Interviewer: One residue stands out at this site: a tyrosine on a strand of the target, facing both an aspartate and a tryptophan of the binder. The target is an archaeal NUDIX hydrolase and the binder a nanobody, numbered sequentially along its chain.

Target: MIPGEVPMIPAARSRPVEYEARNILASGGYHASRFSGLCSPVNVVGFNTRDLLLVQVRRARKPPGSITEINARFRTDLDSLRKIGGPRYCRKELWLYNLQEGWRSFEVFPGGVMELPEPRTGGRWP

Starting nanobody: QVQLVESGGGLVQVGGSLRLSCVVSGSFDSNASYGWYRQAPGKRREMVADIWSDGTAYYAGSVKGRFTISRDNAKKTSYLQMNNVKPEDTGVYYCRLAGSRRYWGQGTQVTVSS

Modelled complex:
């Protein structure tokens, strides 16, 4: 078992998933673009007339069991994302992909993360 | 507005086969990706298979070699071929349009009986 999710899994774990994250945003009506493999805390930017999304995309081998675990595993990356200033309509998100759960997404706040809700029936958004 | 409708669920005997379909209606980019998920009673929802926009497919370890995900972009449809089914495959199967971050289908029940 590889110790640590972030420092022991090189950039390849992020690059294929960030392409798909960009596609997900684009299909949802955002103008979306990837940031290349620079040391940026933002991998995908998406915007429309109401929102600006700064998205950090990661692949995990194992699903995280708790919010505490997410903050610990991705602390350096999340802190870098938190430091980016922006207007009130700017939202910062972490998107995780793993083979057990697929995609999970979280809104990133200075003090933590909160998982974004999933629709239950009909696939409607609130 | 985008909607997804799963179909093809039902009762299937252990070792049998079943094919699920997920049809997308409404306006969306035909480059979207599809995911199939399932939830058994008393268990968390789990990913079964994803097929990404470039055709790359991923499978949960528990179904690899038995299930095949595919897509037909012209019909806006994803298929999940379930072969050699086992009792642990019982559950509600959901389709997710991965190209839309929040759209799910209503689910289709699969029940594996001996």
């Amino acid at each position: 078992m590889i110790p640590g999710e972030v420092p022991m899994i090189p950039a390849a774990r992020s690059r294929p998933v960030e392409y798909e994250a960009r596609n997900i945003l684009a299909s949802g009506g955002y103008h979306a673009s990837r940031f290349s493999g620079l040391c940026s805390p933002v991998n995908v930017v998406g915007f429309n007339t109401r929102d600006l999304l700064l998205v950090q995309v990661r692949r995990a081998r194992k699903p995280p069991g708790s919010i505490t675990e997410i903050n610990a595993r991705f602390r350096t990356d999340l802190d870098s994302l938190r430091k980016i200033g922006g207007p009130r309509y700017c939202r910062k998100e972490l998107w995780l992909y793993n083979l057990q759960e697929g995609w999970r997404s979280f809104e990133v706040f200075p003090g933590g993360v909160m998982e974004l809700p999933e629709p239950r029936t009909g696939g409607r958004w609130p | 507005q985008v909607q997804l409708v799963e179909s093809g669920g039902g009762l299937v005997q252990v070792g049998g086969s079943l094919r699920l379909s997920c049809v997308v209606s409404g306006s969306f980019d035909s480059n979207a990706s599809y995911g199939w998920y399932r939830q058994a009673p008393g268990k968390r929802r789990e990913m079964v298979a994803d097929i990404w926009s470039d055709g790359t497919a991923y499978y949960a370890g528990s179904v690899k070699g038995r299930f095949t995900i595919s897509r037909d972009n012209a019909k806006k449809t994803s298929y999940l071929q379930m072969n050699n089914v086992k009792p642990e495959d019982t559950g509600v199967y959901y389709c997710r349009l991965a190209g839309s971050r929040r759209y799910w289908g209503q689910g289709t029940q699969v029940t594996v009986s001996s």

What are the outcomes based on?

Designer: Structures and verdicts alike are computed, with nothing measured in an assay. Each step makes one or more swaps in the binder and is compared with the template, the best design so far.

Interviewer: What happens with phenylalanine in place of Arg96, in CDR3?

Designer: It underperforms in silico. The arginine forms a salt bridge with the target's Glu118, and with phenylalanine there is no reliable model of the complex. A neutral ring cannot pair with a carboxylate, which is the likely cost.

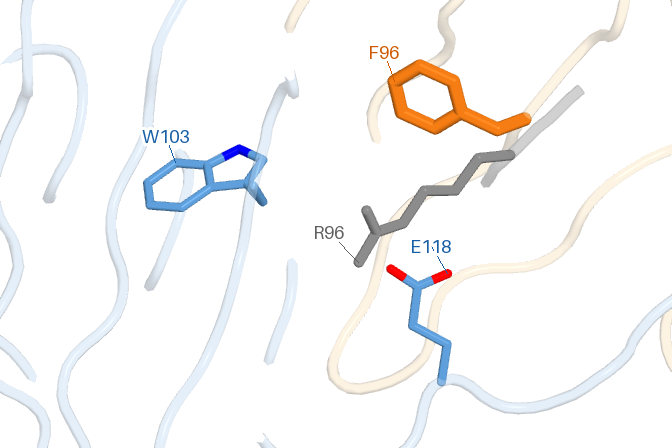
Phenylalanine in place of Arg96 near the target's Trp103 and Glu118, with the old side chain gray, the new one orange and target residues blue. These views use one predicted model apiece and draw its polar contacts as dashes; only those that persist from model to model count as bonds in the text.

Interviewer: And glutamate in place of Trp52, in CDR2?

Designer: That swap is computed to be unfavorable. Tryptophan lies against the target's Pro16, Val17, Glu20 and Tyr97, while the variant finds no convincing placement. Glutamate probably covers this largely nonpolar patch poorly, and it would bring negative charge close to the target's Glu20.

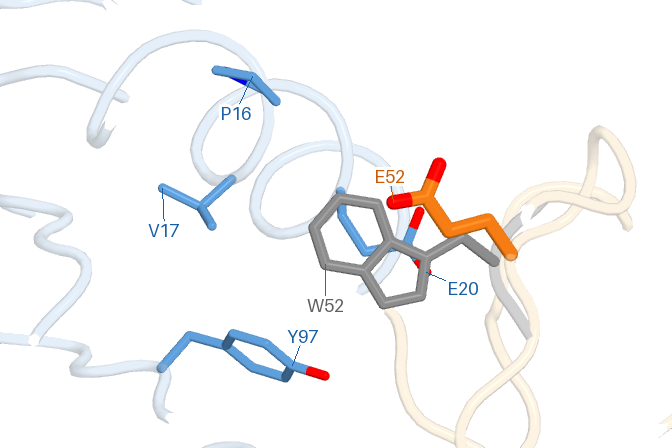
Glutamate in place of Trp52, laid onto the template's pose, with the target's Pro16, Val17, Glu20 and Tyr97.

Interviewer: How about valine in place of Ala98, in CDR3?

Designer: The modelled interaction gets much stronger, and this becomes the template. Alanine only grazes the target's Ile24, whereas valine rests against both that residue and the target's Trp103, apparently filling a hydrophobic gap. The binder also shifts: its Asn31 meets the target's Asn23 and Ser27, its Tyr37 meets the target's Glu101, and its Ser33 gives up a hydrogen bond to the target's Glu20.

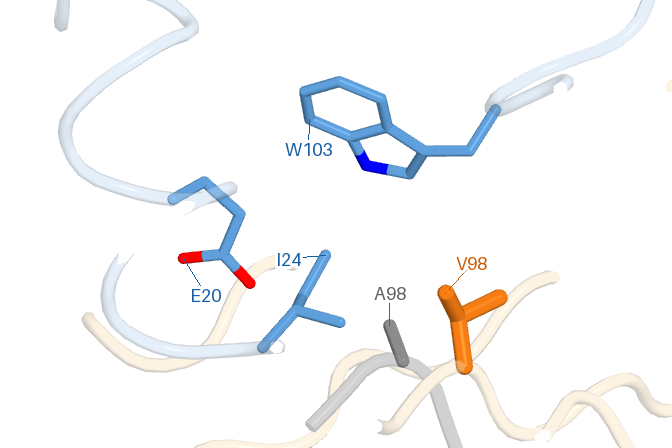
Valine in place of Ala98, with the target's Glu20, Ile24 and Trp103.

Interviewer: What does phenylalanine in place of Trp52 do?

Designer: It underperforms badly in silico. In this template, tryptophan spans the target's Arg15, Val17, Glu20, Tyr97 and Trp103. The smaller ring picks up the target's Pro16 but no longer reaches its Arg15 or Trp103. The binder moves, and its Asp29 and Asn31 lose their contacts with the target's helix, so the cost may come partly from that repositioning.

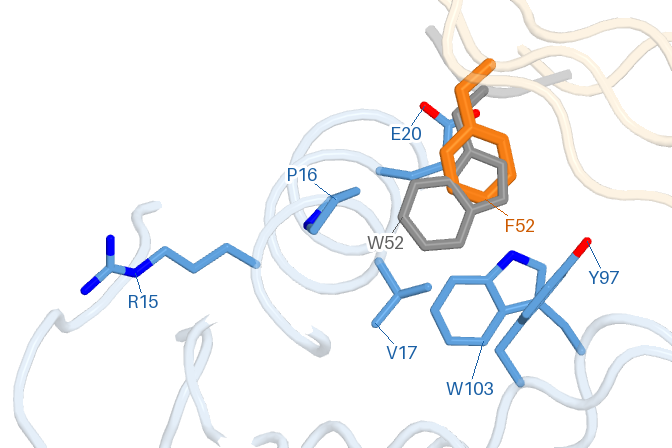
Phenylalanine in place of Trp52, with the target's Arg15, Pro16, Val17, Glu20, Tyr97 and Trp103.

Interviewer: And isoleucine in place of Asp50, in CDR2?

Designer: The modelled interaction gets much weaker. Aspartate touches the target's Tyr97 and hydrogen-bonds to it, while the isoleucine variant cannot be placed with confidence. A hydrocarbon side chain would presumably leave the tyrosine hydroxyl without its partner.

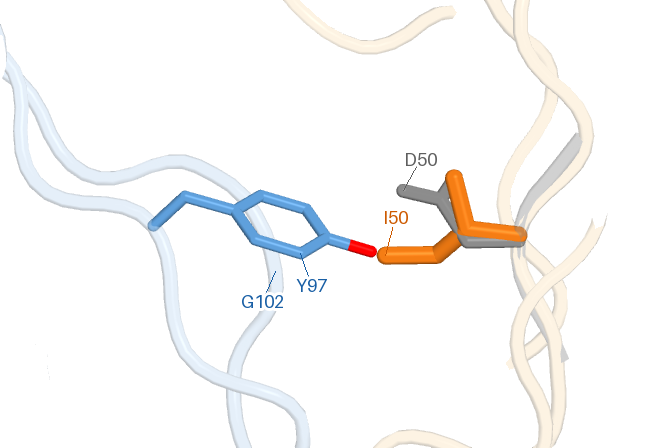
Isoleucine in place of Asp50, laid onto the template's pose, with the target's Tyr97 and Gly102.

Interviewer: Take serine in place of Asp50, asparagine in place of Tyr58, isoleucine in place of Gly99 and lysine in place of Arg102, all together.

Designer: The set is computed to be strongly unfavorable, and no dependable pose emerges. In the template, the binder's Asp50 bonds to the target's Tyr97, its Tyr58 covers the target's Leu99, its Gly99 skims the helix, and its Arg102 engages the target's Ser105 and Glu118. Removing the aspartate is a plausible cause, but no swap can be singled out.

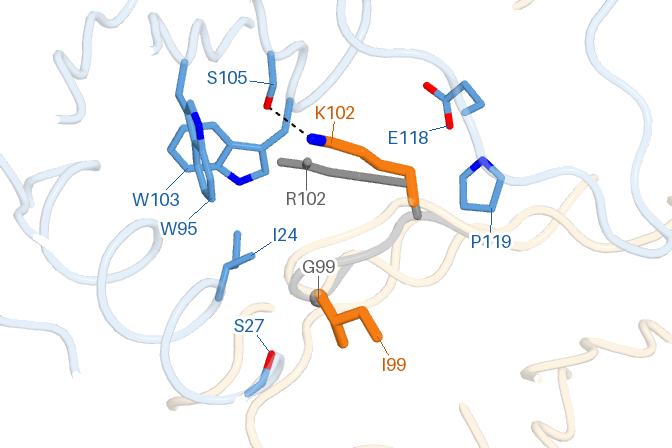
Lysine in place of Arg102 and isoleucine in place of Gly99, with target residues including Ile24, Ser27, Ser105 and Glu118.

Interviewer: What about aspartate in place of Asn31, alanine in place of Trp52, alanine in place of Val98 and glutamine in place of Arg101?

Designer: Together they underperform by a wide margin in silico, leaving the binding mode uncertain. The alanines strip away side chains that both reach the target's Trp103, which could account for it. However, the binder's Asn31 also touches the target's Asn23 and Ser27, and its Arg101 the target's Pro119, so the causes stay entangled.

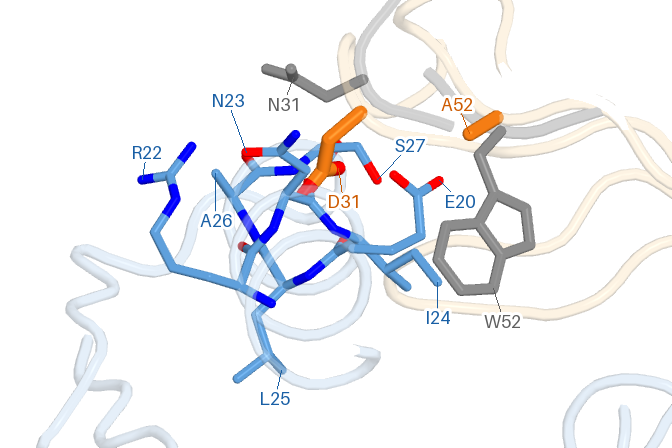
Alanine in place of Trp52 and aspartate in place of Asn31, laid onto the template's pose, with target residues including Glu20, Asn23, Ile24 and Ser27.

Interviewer: How does tyrosine in place of Ser100, in CDR3, fare?

Designer: It outperforms the template in silico and replaces it. Serine contacts just the target's Gly28. Tyrosine nestles among the target's Leu25, Gly28, Tyr30, Leu53 and Trp95 and hydrogen-bonds to its Arg91, with backbone hydrogen bonds to its Ile24 and Ser27 as well. Filling this mostly hydrophobic recess seems to outweigh losses elsewhere, such as the contact of the binder's Met47 with the target's Glu101.

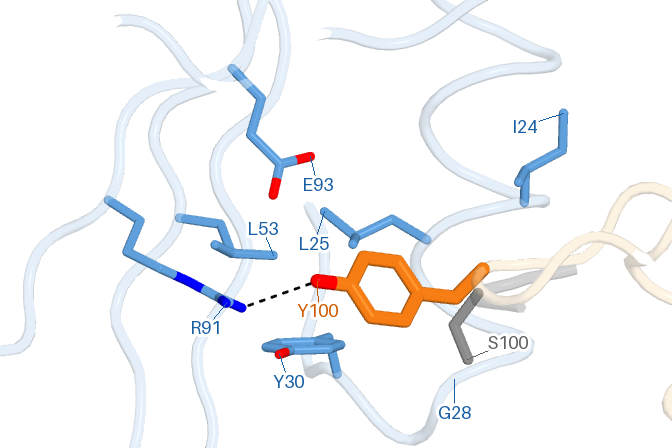
Tyrosine in place of Ser100, with target residues including Ile24, Leu25, Gly28, Tyr30, Leu53 and Arg91.

Interviewer: And asparagine in place of Asp50?

Designer: The modelled interaction gets far weaker, and the prediction settles on no trustworthy arrangement. Asparagine is nearly the same size as aspartate and can still form hydrogen bonds. I infer that the target's Tyr97 needs the carboxylate itself, which is a stronger acceptor than a neutral amide.

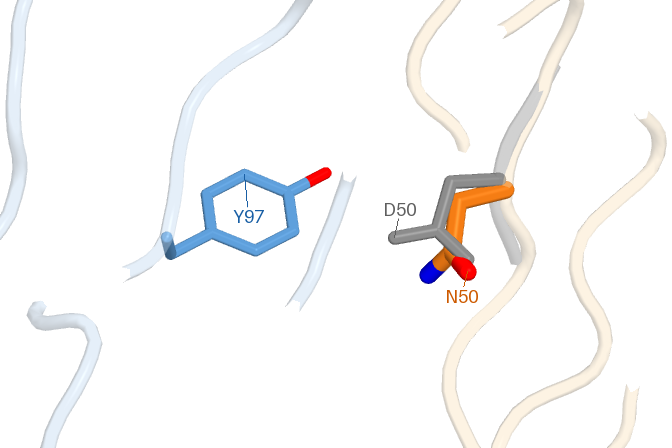
Asparagine in place of Asp50, laid onto the template's pose, with the target's Tyr97.

Interviewer: What comes of methionine in place of Val98?

Designer: It is computed to be roughly neutral, so valine stays. Both side chains lean on the target's Trp103, suggesting that either hydrophobic shape serves. New contacts from the binder's framework to the target's Thr121 and Trp125 bring no clear benefit.

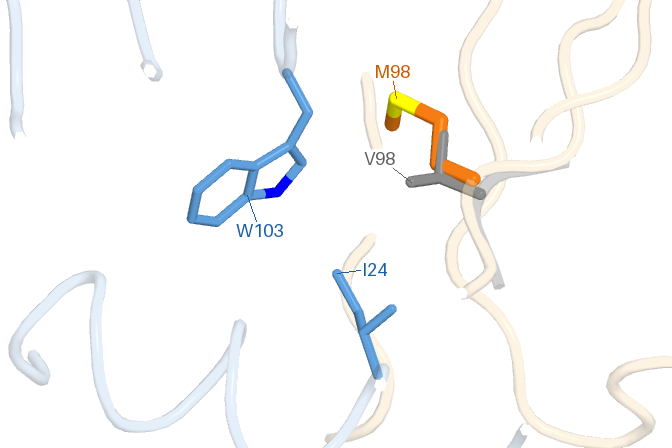
Methionine in place of Val98, with the target's Ile24 and Trp103.

Interviewer: Consider glycine in place of Asp50, glutamate in place of Thr56, tryptophan in place of Tyr58 and lysine in place of Arg96.

Designer: This combination is computed to be very unfavorable, with no credible docked structure. Glycine removes the partner of the target's Tyr97, and lysine is shorter than the arginine that reaches the target's Glu118 and the backbone of its Trp103. The other swaps alter the contact with the target's Leu99 and a faint one with its Arg15. The missing aspartate could be enough, though this step cannot show that.

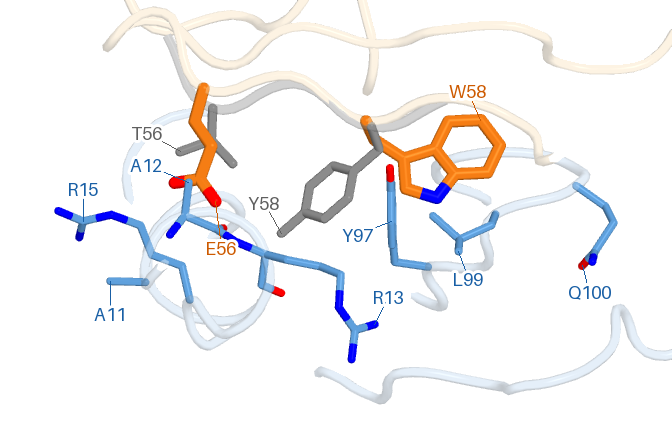
Tryptophan in place of Tyr58 and glutamate in place of Thr56, laid onto the template's pose, with target residues including Arg15, Tyr97 and Leu99.

Interviewer: What about tyrosine in place of Gly99, in CDR3?

Designer: In silico it underperforms heavily. Glycine hardly meets the target's Ile24 and Ser27, whereas tyrosine presses on the target's Ser27 and Gly28. Yet the binder's Tyr100 loses its backbone hydrogen bond to that serine, and its Asn31 leaves the target's Asn23. Added bulk here may disturb how the neighbouring residues sit.

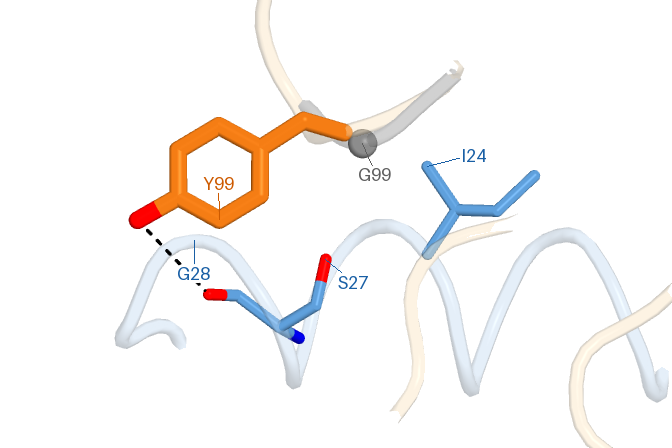
Tyrosine in place of Gly99, with the target's Ile24, Ser27 and Gly28.

Interviewer: And serine in place of Ala32, phenylalanine in place of Trp52, serine in place of Asp54 and isoleucine in place of Thr56?

Designer: The modelled interaction gets stronger, and all four swaps enter the template. Phenylalanine keeps the tryptophan's contacts with the target's Val17, Glu20 and Tyr97 and adds its Pro16. Isoleucine also lies on that proline, where threonine only brushed the target's Arg15. The binder's Ser54 gives up a salt bridge to that arginine, its Ser32 remains marginal, and its Tyr58 gains the target's Arg59 and Tyr97.

Interviewer: Doesn't that phenylalanine do poorly on its own?

Designer: On an earlier template, yes, so its effect seems to depend on its surroundings. Better nonpolar coverage of the target's Pro16 may help here, but no single swap can take the credit.

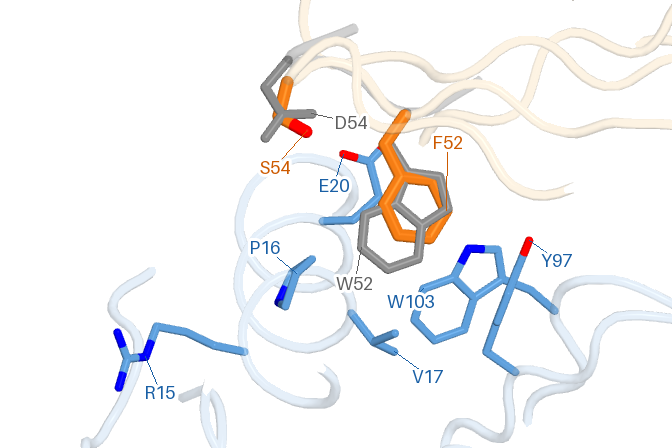
Phenylalanine in place of Trp52 and serine in place of Asp54, with target residues including Arg15, Pro16, Val17, Glu20 and Tyr97.

Interviewer: How does phenylalanine in place of Tyr100 compare?

Designer: The two perform about equally in silico, and tyrosine is kept. The ring still sits against the target's Leu25, Gly28, Tyr30 and Arg120, although hydrogen bonds to the target's Tyr30 and the backbone of its Ile24 disappear. That suggests the ring matters more than the hydroxyl.

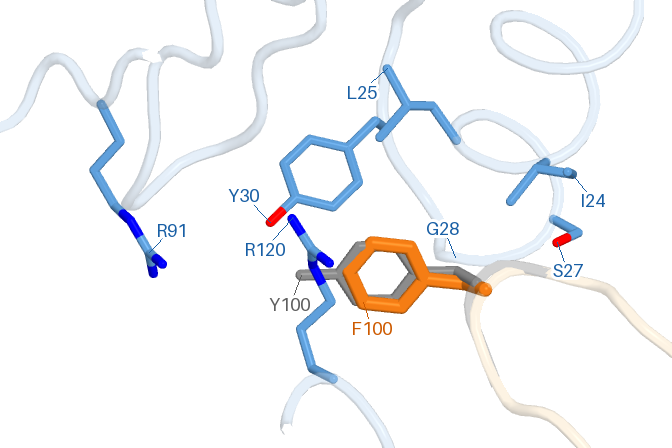
Phenylalanine in place of Tyr100, with target residues including Ile24, Leu25, Gly28, Tyr30 and Arg120.

Interviewer: What about serine in place of Asp29, in CDR1?

Designer: The modelled interaction is essentially unchanged, so the template stands. Either residue touches the target's Ser27, and the binder's Asn31 regains contact with that serine to little effect. The negative charge appears dispensable.

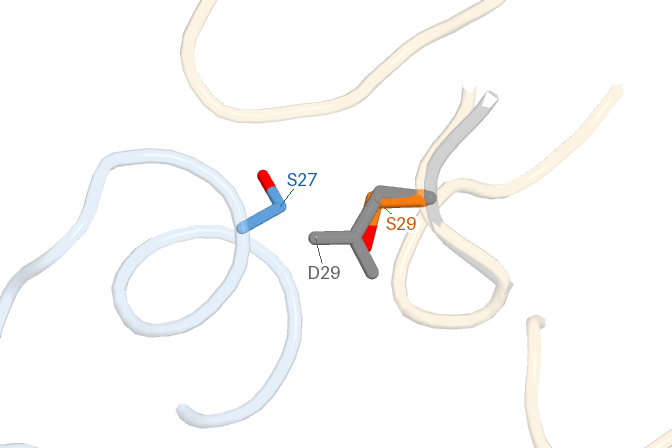
Serine in place of Asp29, with the target's Ser27.

Interviewer: And leucine in place of Ser53, in CDR2?

Designer: That is computed to be highly unfavorable. Serine hydrogen-bonds to the target's Glu20 and Asn23, while leucine retains only the backbone bond to the glutamate. The binder's Tyr37 and Met47 also lose hydrogen bonds to the backbone of the target's Glu101 and Gln100. This polar spot seems to need a small hydroxyl side chain, and a new bond from the binder's Ser33 to the target's Glu20 does not compensate.

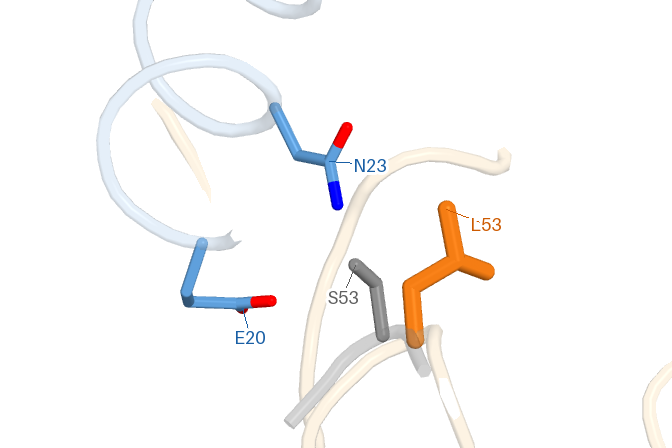
Leucine in place of Ser53, with the target's Glu20 and Asn23.

Interviewer: What does asparagine in place of Asp29 do?

Designer: It is computed to make little difference, and aspartate remains. The contact with the target's Ser27 persists, as it does with serine, so this position appears tolerant of small polar residues.

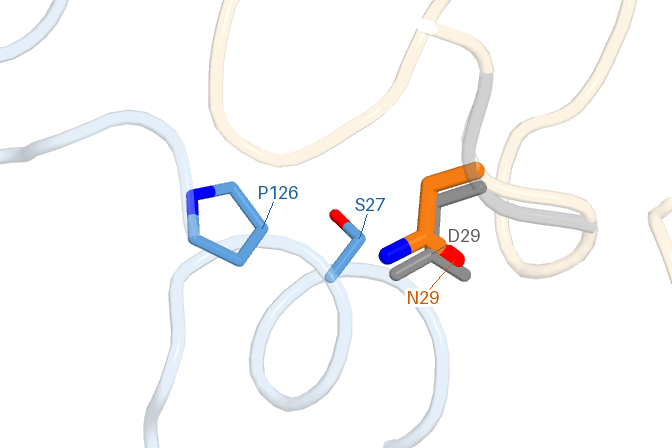
Asparagine in place of Asp29, with the target's Ser27 and Pro126.

Interviewer: And leucine in place of Arg102, in CDR3?

Designer: The modelled interaction gets weaker, and the swap is not kept. Arginine forms a salt bridge with the target's Glu118, despite lying near the like-charged Arg120 of the target. Leucine touches the target's Glu118 and Gly123 but has no charge, and the binder's Arg96 loses its own bridge to that glutamate. The lost pairing probably outweighs any relief from repulsion.

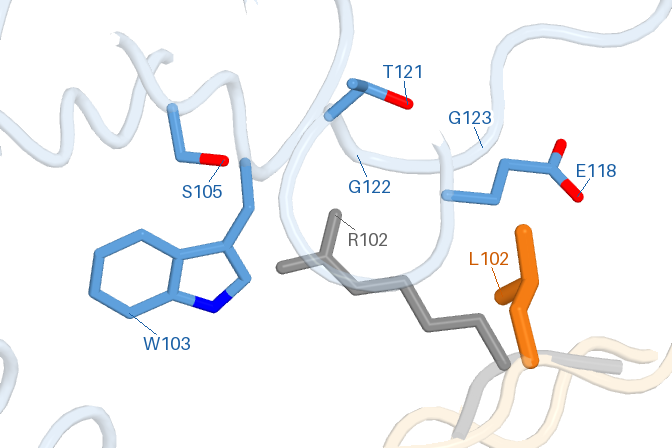
Leucine in place of Arg102, with target residues including Ser105, Glu118 and Gly123.

Interviewer: Which design comes out best overall?

Designer: The one that gains Val98, then Tyr100, then Ser32, Phe52, Ser54 and Ile56 together. It far outperforms the start in silico and its interface is confidently predicted, though real binding is unknown.

Final nanobody: QVQLVESGGGLVQVGGSLRLSCVVSGSFDSNSSYGWYRQAPGKRREMVADIFSSGIAYYAGSVKGRFTISRDNAKKTSYLQMNNVKPEDTGVYYCRLVGYRRYWGQGTQVTVSS

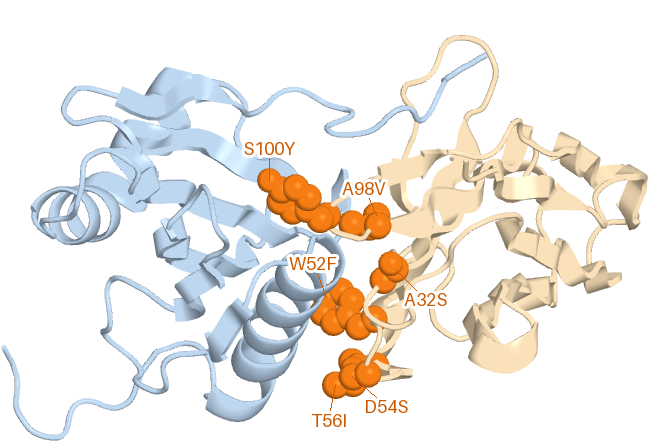
The whole final complex, with the target pale blue, the binder pale orange and side chains that differ from the start as orange spheres.

Interviewer: So what does this target want from a binder?

Designer: The predictions favor precise polar partners surrounded by hydrophobic packing. On the binder, that means aspartate at 50 for the target's Tyr97, serine at 53 for its Glu20 and Asn23, and arginines at 96 and 102 for its Glu118. They also favor valine or methionine at 98, toward the target's Trp103, and tyrosine or phenylalanine at 100, beside its Leu25, Gly28 and Tyr30. Position 52 suits an aromatic ring over the target's Val17 and Tyr97, with the choice of ring depending on context, while position 29 accepts several small polar residues.

The predictions argue against replacing the binder's Asp50, even with asparagine, and against hydrophobic swaps for its Ser53, Arg96 or Arg102. They also disfavor a negative charge at binder position 52 and a bulky side chain at 99.